A binder for this site has to cover aromatic and aliphatic patches spread over several helices while accommodating the charged, mostly basic side chains between them. The target is a putative DNA metabolism protein from Pectinatus, and the binder is a 65-residue minibinder with three helices. All structures and binding outcomes here are computational predictions, not assay results.

Target sequence: MYYQYDGSFSGFLSVIYEAYHDGTSHVEGIENICAGTNIFEKEKKVDANLTKADKVLNGLYRKCGARVAQTLYFAFMAERPEREMLLFYFICAAFRNSHMLSYSKTDPWIGQVENWALQTSNERYRMLGLLRFRELAEGMLYAAIRPKYNIAPLMAGHFAQRLSGEEWAIHDLGRHLAVYYDKKRIITTDVTEQETNIKYSKSEKLFSSIWCQYYRHISIQERENPNLRRSFMPEKYWPYLTEMTQLSEHHA

Starting binder: MELSESELDREERELIDGGEEEEDSTFYLQMLNFLIMREDFSDFSVPDYSFEELLEMFREYKRSR

Predicted complex (target, then binder):
């Protein structure tokens, strides 16, 4: 059986739920829908189901405690190629042995999962100290990042606490995703050219005009992209604009 | 005698399905995010909290909000 999911953590946990109800010995592969040439004889598309994901996570907490769940989540967010089967085996091992992490020094594949989690955690930690918000025209605080690992959702709780009275968004330009806080809830959403029209505050509009001329001159092959325009920012953010140009040449 | 994988999975299925359902279908995902936002995660050396310890900490956090 080959499982397909939407690439989300809750979608992955929903696959784990289904695998334990279908029989874990029948799992041959787990694929992000966006990755696949679909040539497999037996396939199961698994929609992300928050209740199923929450049940798996509860089971992991009760069996193994907090560290296994944390390691799993951070390692998943490292987005390593072919992570799904390794993390599936990691979960299966955790459900069979509550002390599974004690083998990380003697079992290279457990150590690899922990190393992925550590790399993600280190980037998150650095970005928490480096991240700078700017005020948009609506008064929302906005930050754009281009992280190696999928850390924006992992930073949300920190800023929901530190900036609890502020509306803010963290935009991952490389992943086309935003983490948004409305003063009550954290929402992760896809950001498309058609769905988002973010405007800067008055001070940012002045810099945005000058910056747009500079950006157009540097990124001569770039088509107008609403996400790139959202990256128009004061001089202190110019390095992100260079990275945006490089990402626009990215192949899927 | 070798057990089938379906028989080996039964205990894990019962653990997954046998947990008390929370009214909020994202309760344990929220608890994971609570754990992650703690300041002592910077070097990934956080103590391994038991389920009961984490649950008590998370409920206290929610009361203080």
């Amino acid at each position: 059986m080959y499982y397909q999911y939407d690439g989300s953590f809750s979608g992955f946990l929903s696959v784990i739920y289904e695998a334990y109800h279908d029989g874990t010995s029948h799992v041959e592969g787990i694929e992000n829908i966006c990755a696949g040439t679909n040539i497999f004889e037996k396939e199961k598309k698994v929609d992300a189901n928050l209740t199923k994901a929450d049940k798996v996570l509860n089971g992991l907490y009760r069996k193994c405690g907090a560290r296994v769940a944390q390691t799993l989540y951070f390692a998943f967010m490292a987005e390593r190629p072919e992570r799904e089967m390794l993390l599936f085996y990691f979960i299966c091992a955790a459900f069979r042995n509550s002390h599974m992490l004690s083998y990380s020094k003697t079992d290279p594949w457990i150590g690899q999962v922990e190393n992925w989690a550590l790399q993600t955690s280190n980037e998150r930690y650095r970005m928490l100290g480096l991240l700078r918000f700017r005020e948009l025209a609506e008064g929302m605080l906005y930050a754009a990042i281009r992280p190696k690992y999928n850390i924006a959702p992992l930073m949300a709780g920190h800023f929901a606490q530190r900036l609890s009275g502020e509306e803010w968004a963290i935009h991952d330009l490389g992943r086309h995703l935003a983490v948004y806080y409305d003063k009550k809830r954290i929402i992760t959403t896809d950001v498309t050219e058609q769905e988002t029209n973010i405007k800067y505050s008055k001070s940012e509009k002045l810099f945005s005009s000058i910056w747009c001329q500079y950006y157009r001159h540097i990124s001569i092959q770039e088509r107008e992209n609403p996400n790139l325009r959202r990256s128009f920012m004061p001089e202190k953010y110019w390095p992100y604009l260079t990275e945006m140009t490089q990402l626009s040449e990215h192949h899927a | 005698m070798e057990l089938s994988e379906s028989e080996l999975d039964r205990e894990e299925r019962e653990l997954i399905d046998g947990g008390e359902e929370e009214e909020d279908s994202t309760f344990y995902l929220q608890m994971l995010n609570f754990l992650i936002m703690r300041e002592d995660f910077s070097d990934f050396s956080v103590p391994d909290y038991s389920f009961e310890e984490l649950l008590e900490m998370f409920r206290e956090y929610k009361r203080s909000r």

In the starting model, binder helix 1 lies against target Tyr17, Tyr20 and Phe95. Helix 2 begins with backbone hydrogen bonds to target Asp54 and runs past Leu57, Tyr61 and Tyr73. The following loop reaches target Arg67, and helix 3 returns to Tyr61. Each mutant is made from and compared with the reference, the best design so far, initially the starting binder.

In simulations of the complex, p.Tyr28Glu + p.Leu29Tyr + p.Ile36Trp binds far less favorably than the reference. In the reference, these helix 2 residues cover a largely nonpolar stretch that includes target Phe9, Leu57, Tyr61, Tyr73 and Phe74. The mutant cannot be placed reliably, so its contacts are unknown. Added charge and bulk may disrupt the fit, but no single substitution can be blamed.

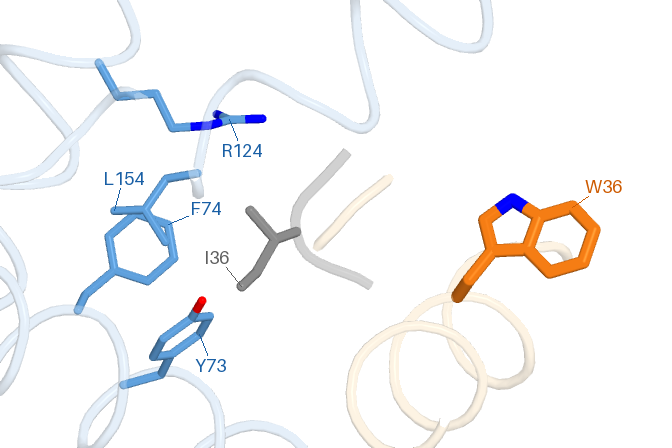
Binder p.Ile36Trp, laid onto the reference pose near target Tyr73, Phe74, Arg124 and Leu154, with the old side chain gray, the new one orange and target residues blue. In every panel, a dashed line is a polar contact in that particular model; the description keeps to bonds found in a majority of the models.

Predicted engagement of the target by p.Glu12Val + p.Tyr28Phe is essentially unchanged, and the reference stays. In helix 1, valine rests on target Tyr20 and Phe95 as glutamate does. Binder Phe28 keeps the backbone bond to target Asp54 and the packing against Leu57, Asn58 and Tyr61, suggesting that the tyrosine hydroxyl is dispensable in this setting.

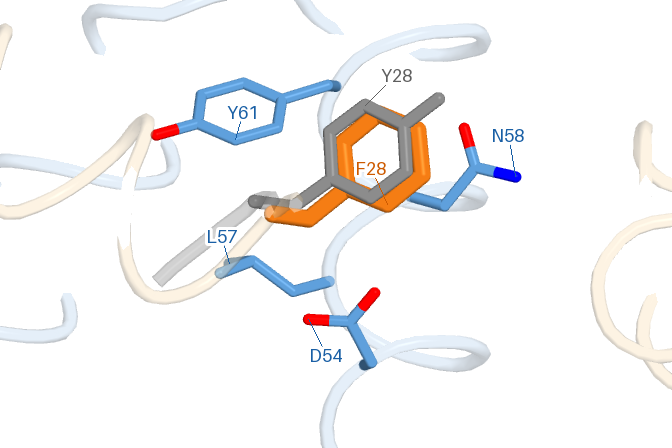
Binder p.Tyr28Phe with target Asp54, Leu57, Asn58 and Tyr61.

Versus the reference, p.Glu12Val + p.Ile16Met + p.Ser25Pro is predicted to bind better, and all three substitutions are carried forward. Binder Val12 and Met16 keep their predecessors' partners, including target Tyr20 and Phe95, while loop residue 25 moves from target Thr51 to Leu50. Target Lys55 trades its salt bridge with binder Glu21 for one with Asp17. Flexible methionine may fit the aromatic patch well, or proline may steady the loop, but their contributions are not separated.

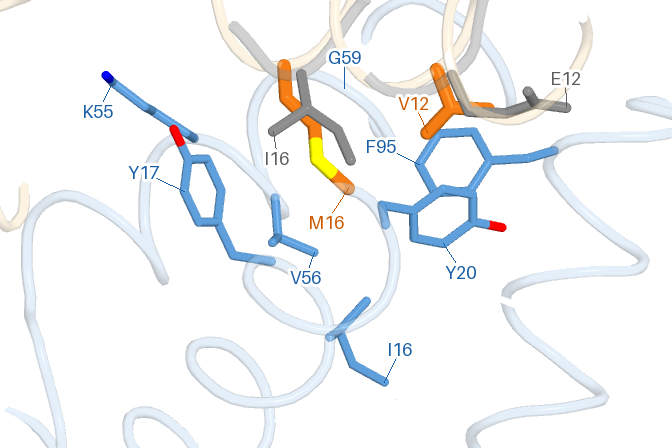
Binder p.Ile16Met + p.Glu12Val with target Tyr17, Tyr20, Lys55, Val56 and Phe95.

The modelled p.Glu5Asp + p.Phe27Leu + p.Leu29Phe mutant binds about as favorably as the new reference and is not retained. Binder residue 5 stays at the fringe, and residue 27 bonds to target Asp54 through its backbone, which either side chain permits. Binder Phe29 covers target Phe9 and Leu57 much as leucine does, so a ring appears acceptable there.

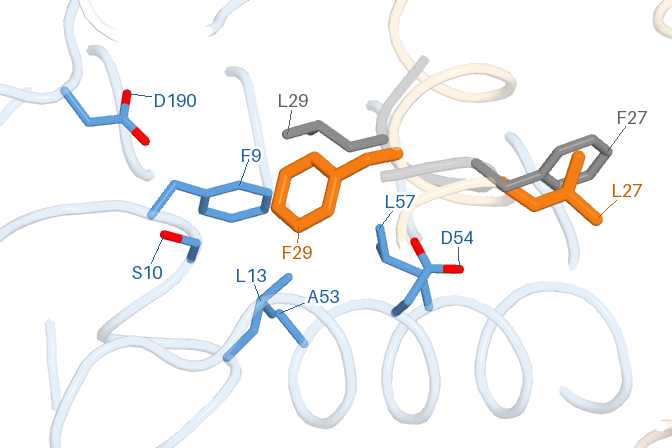
Binder p.Leu29Phe + p.Phe27Leu near target Phe9, Asp54 and Leu57.

Computed engagement by p.Pro25His + p.Leu29Thr + p.Met31Leu wanes sharply. Binder His25 still meets target Leu50, and Leu31 adds target Leu57 and Asn58 to its contact with Tyr61. Binder Thr29, however, loses leucine's hold on target Phe9, Leu57 and Val191, the backbone bonds from residues 27 and 29 to target Asp54 disappear, and the binder shifts. A short, polar, β-branched residue plausibly seats this end of helix 2 poorly.

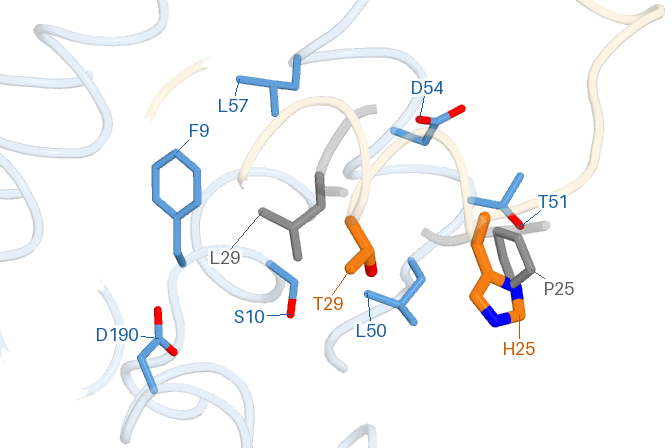
Binder p.Leu29Thr + p.Pro25His with target Phe9, Leu50, Asp54 and Leu57.

Against the reference, p.Val12Tyr + p.Leu32Thr is expected to bind worse. Binder Tyr12 retains valine's partners and adds a hydrogen bond to the backbone of target Val56, though binder Met16 loses target Phe95. In helix 2, Thr32 hydrogen-bonds to target Tyr61 and still meets Tyr73, but lacks leucine's reach to Ala69 and Gln70. Lost packing at either site may outweigh the additions.

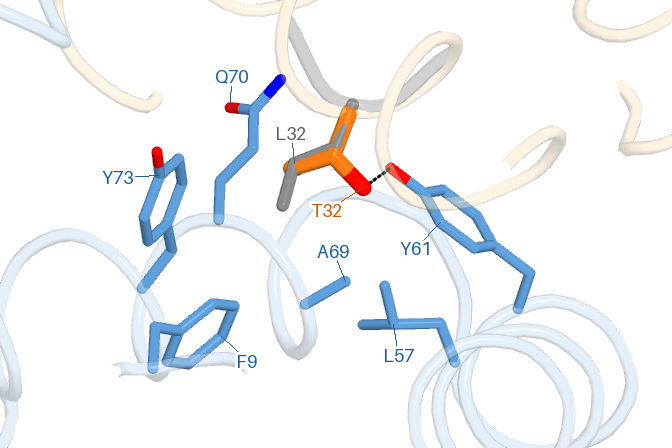
Binder p.Leu32Thr with target Tyr61, Ala69, Gln70 and Tyr73.

In simulations, p.Asp24Ser + p.Leu29Gly binds far less favorably than the reference. Binder loop residue 24 has little contact to lose. Gly29 keeps its backbone bond to target Asp54 but has no side chain to cover Phe9 or Leu57, and binder residues 27 and 28 lose their bonds to that aspartate. Glycine probably both leaves a gap and loosens the first turn of helix 2.

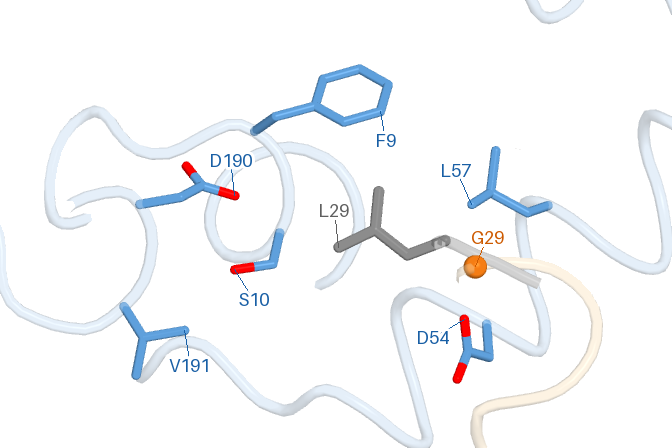
Binder p.Leu29Gly with target Phe9, Asp54, Leu57 and Val191.

Predicted engagement by p.Asp17Pro + p.Ile36Tyr + p.Phe51Val falls steeply. Proline, which tends to distort helices, removes binder Asp17's hydrogen bonds to target Tyr17 and His21 and its salt bridge to Lys55. Binder Tyr36 keeps isoleucine's packing but loses the backbone bond to target Arg124. In helix 3, Val51 only grazes target Tyr61, whereas phenylalanine covers it and Arg62. Any of these losses could contribute.

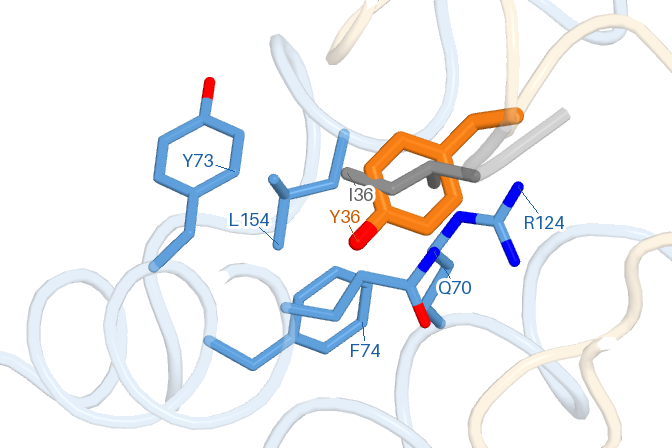
Binder p.Ile36Tyr with target Gln70, Tyr73, Phe74 and Arg124.

Versus the reference, p.Asn33Thr + p.Leu35Ile is predicted to bind about equally well and is set aside. Both sit in helix 2. Residue 33 merely brushes the target in either form, and isoleucine at 35 preserves leucine's nonpolar contact with target Tyr61.

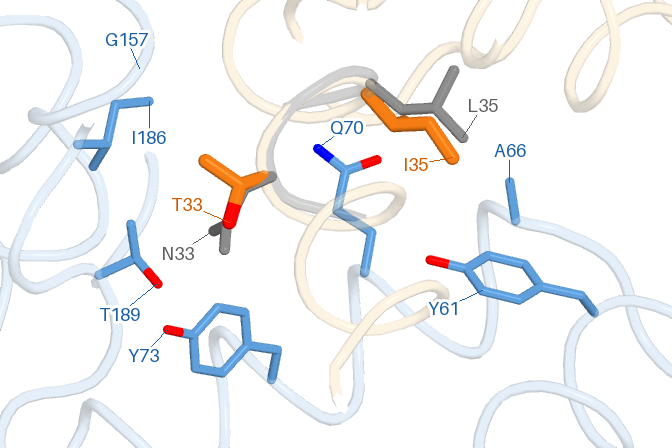
Binder p.Leu35Ile + p.Asn33Thr with target Tyr61, Tyr73, Gly157 and Ile186.

In the modelled complex, p.Leu29Asn + p.Phe41Tyr + p.Phe44Val binds far less favorably than the reference. In the binder's loop, Tyr41 gains packing and hydrogen bonds to target Thr71, but Val44 gives up phenylalanine's broad contact around target Phe74 and Ala117. Binder Asn29 loses target Phe9, Asp54 and Leu57, and the pose moves. Shrinking two hydrophobic side chains seems to cost more than the tyrosine returns.

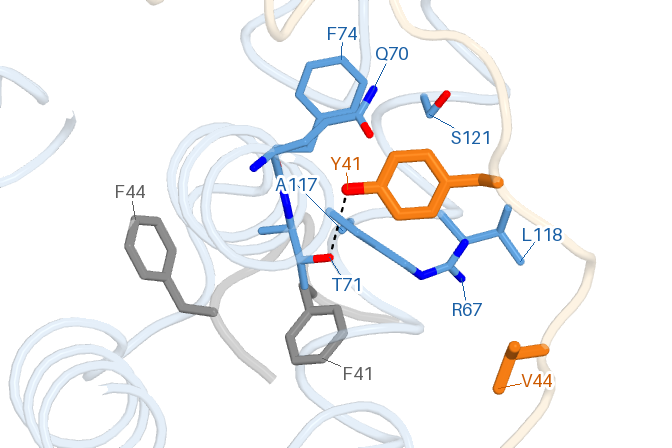
Binder p.Phe41Tyr + p.Phe44Val, with the old binder laid onto the new pose, near target Gln70, Thr71, Phe74 and Ala117.

Computed engagement by p.Leu29Tyr + p.Phe51Leu weakens. Binder Tyr29 leaves target Phe9 and Leu57 for Leu50, and in the shifted pose binder Tyr28 takes over the contact with target Phe9. Binder Leu51 no longer holds target Tyr61 or Arg62. Since phenylalanine appears tolerated at 29, the hydroxyl may fit poorly, although the loss at 51 could also explain the result.

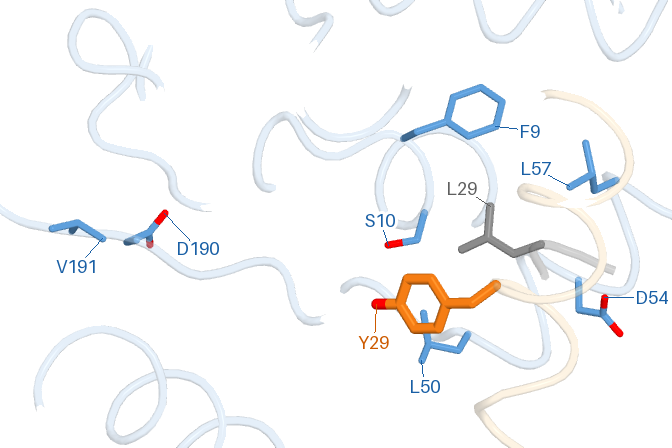
Binder p.Leu29Tyr with target Phe9, Ser10, Leu50 and Leu57.

Relative to the reference, p.Glu5Ile + p.Arg13Lys + p.Val46Ser is expected to bind about equally well and is not kept. Binder residue 5 remains peripheral. Lys13 lies against target Tyr20 and His21 without arginine's hydrogen bond to the Tyr20 backbone, and binder Ser46 swaps packing on target Arg67 for a backbone hydrogen bond. These exchanges are presumably minor or offsetting.

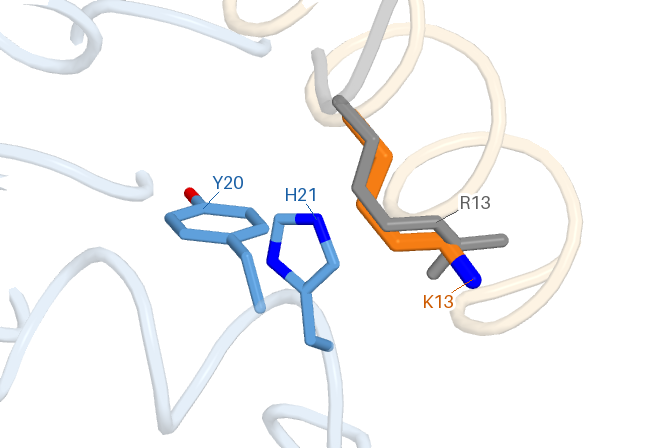
Binder p.Arg13Lys with target Tyr20 and His21.

In simulations, p.Met16Ile + p.Pro25Gly binds about as favorably as the reference, which stays. Binder Ile16 keeps target Tyr17, Lys55 and Val56 while exchanging Tyr20 and Phe95 for His21, and binder Gly25 only skims target Leu50. Neither methionine nor proline therefore looks essential, and the contacts leave the earlier gain unexplained.

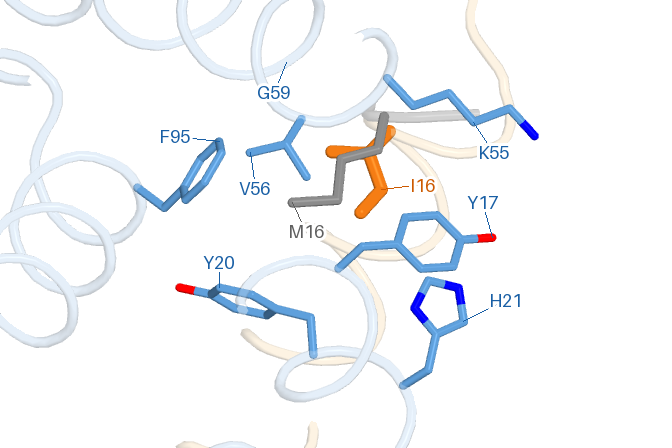
Binder p.Met16Ile with target Tyr17, Tyr20, His21, Lys55, Val56 and Phe95.

Predicted engagement by p.Leu29Arg + p.Pro47Asp intensifies, and this mutant becomes the reference. Binder Arg29 gives up target Phe9 and Val191 but keeps Leu57 and the backbone bond to Asp54, and adds a hydrogen bond to Ser10. Its long aliphatic stem apparently stands in for leucine. In the loop, Asp47 forms a salt bridge with target Arg67, where proline has no lasting contact. Binder Glu39 and Asp40 also gain salt bridges, to target Arg67 and Arg124 respectively, while binder Phe44 loses some packing. Either substitution, or both, may supply the gain.

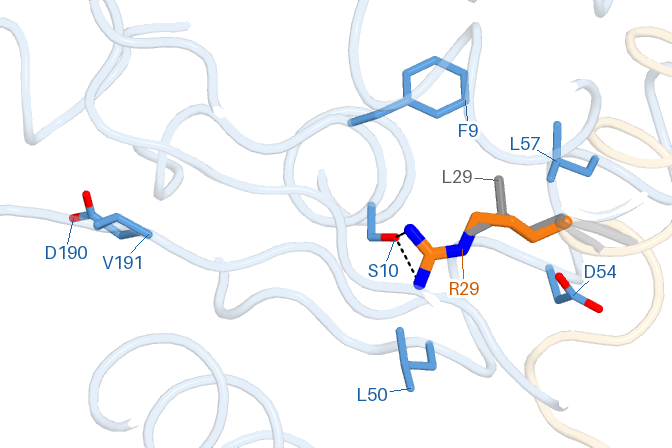
Binder p.Leu29Arg with target Phe9, Ser10, Asp54 and Leu57.

Versus this reference, p.Glu5Asp + p.Leu32Arg + p.Asp47Ala is predicted to bind far worse. Binder residue 5 is again marginal. Arg32 loses leucine's packing on target Ala69, Gln70 and Tyr73 and the backbone bond to Tyr61, binder Ala47 cannot pair with target Arg67, and the binder repositions. A charge probably suits the leucine's niche poorly, but that effect cannot be separated from the lost salt bridge.

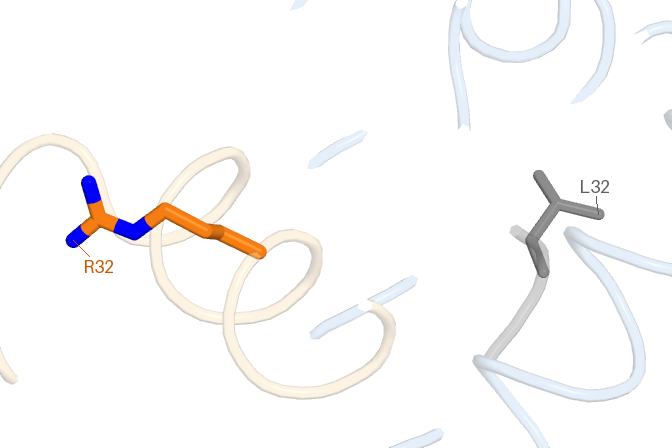
Binder p.Leu32Arg, with the old binder laid onto the new pose and no target residue near enough to draw.

The best design overall is the starting binder with p.Glu12Val + p.Ile16Met + p.Ser25Pro + p.Leu29Arg + p.Pro47Asp. It is predicted to bind far better than the start, and its interface is modelled with confidence.

Final binder: MELSESELDREVRELMDGGEEEEDPTFYRQMLNFLIMREDFSDFSVDDYSFEELLEMFREYKRSR

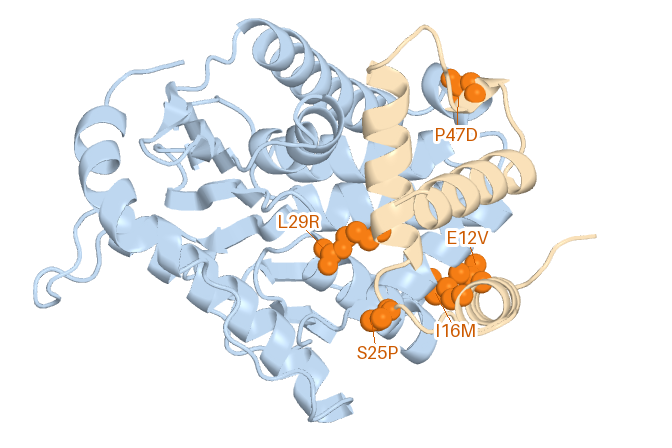
The whole final complex, with the target pale blue, the binder pale orange and side chains that differ from the start as orange spheres.

The predictions favor a binder whose helix 2 starts with backbone bonds to target Asp54, with an aromatic ring at 28, leucine at 32 and isoleucine at 36 along the surface from target Leu57 to Phe74. Binder position 29 appears to need a side chain that stays on target Leu57, as leucine, phenylalanine and arginine do. On helix 1, the favored designs set nonpolar residues at 12 and 16 against the patch around target Tyr20, and keep Asp17 for target Tyr17, His21 and Lys55. The best model also pairs acidic binder residues 39, 40 and 47 with target Arg67 and Arg124, and keeps binder Phe51 on target Tyr61. Binder positions 5, 27, 33 and 35 tolerate the replacements tried.

The predictions disfavor mutants with glycine, threonine, asparagine or tyrosine at binder position 29, polar or charged residues at 32, large aromatics at 36, proline at 17, or smaller side chains at 44 and 51. Each of these comes with other substitutions, so the individual cautions remain inferences.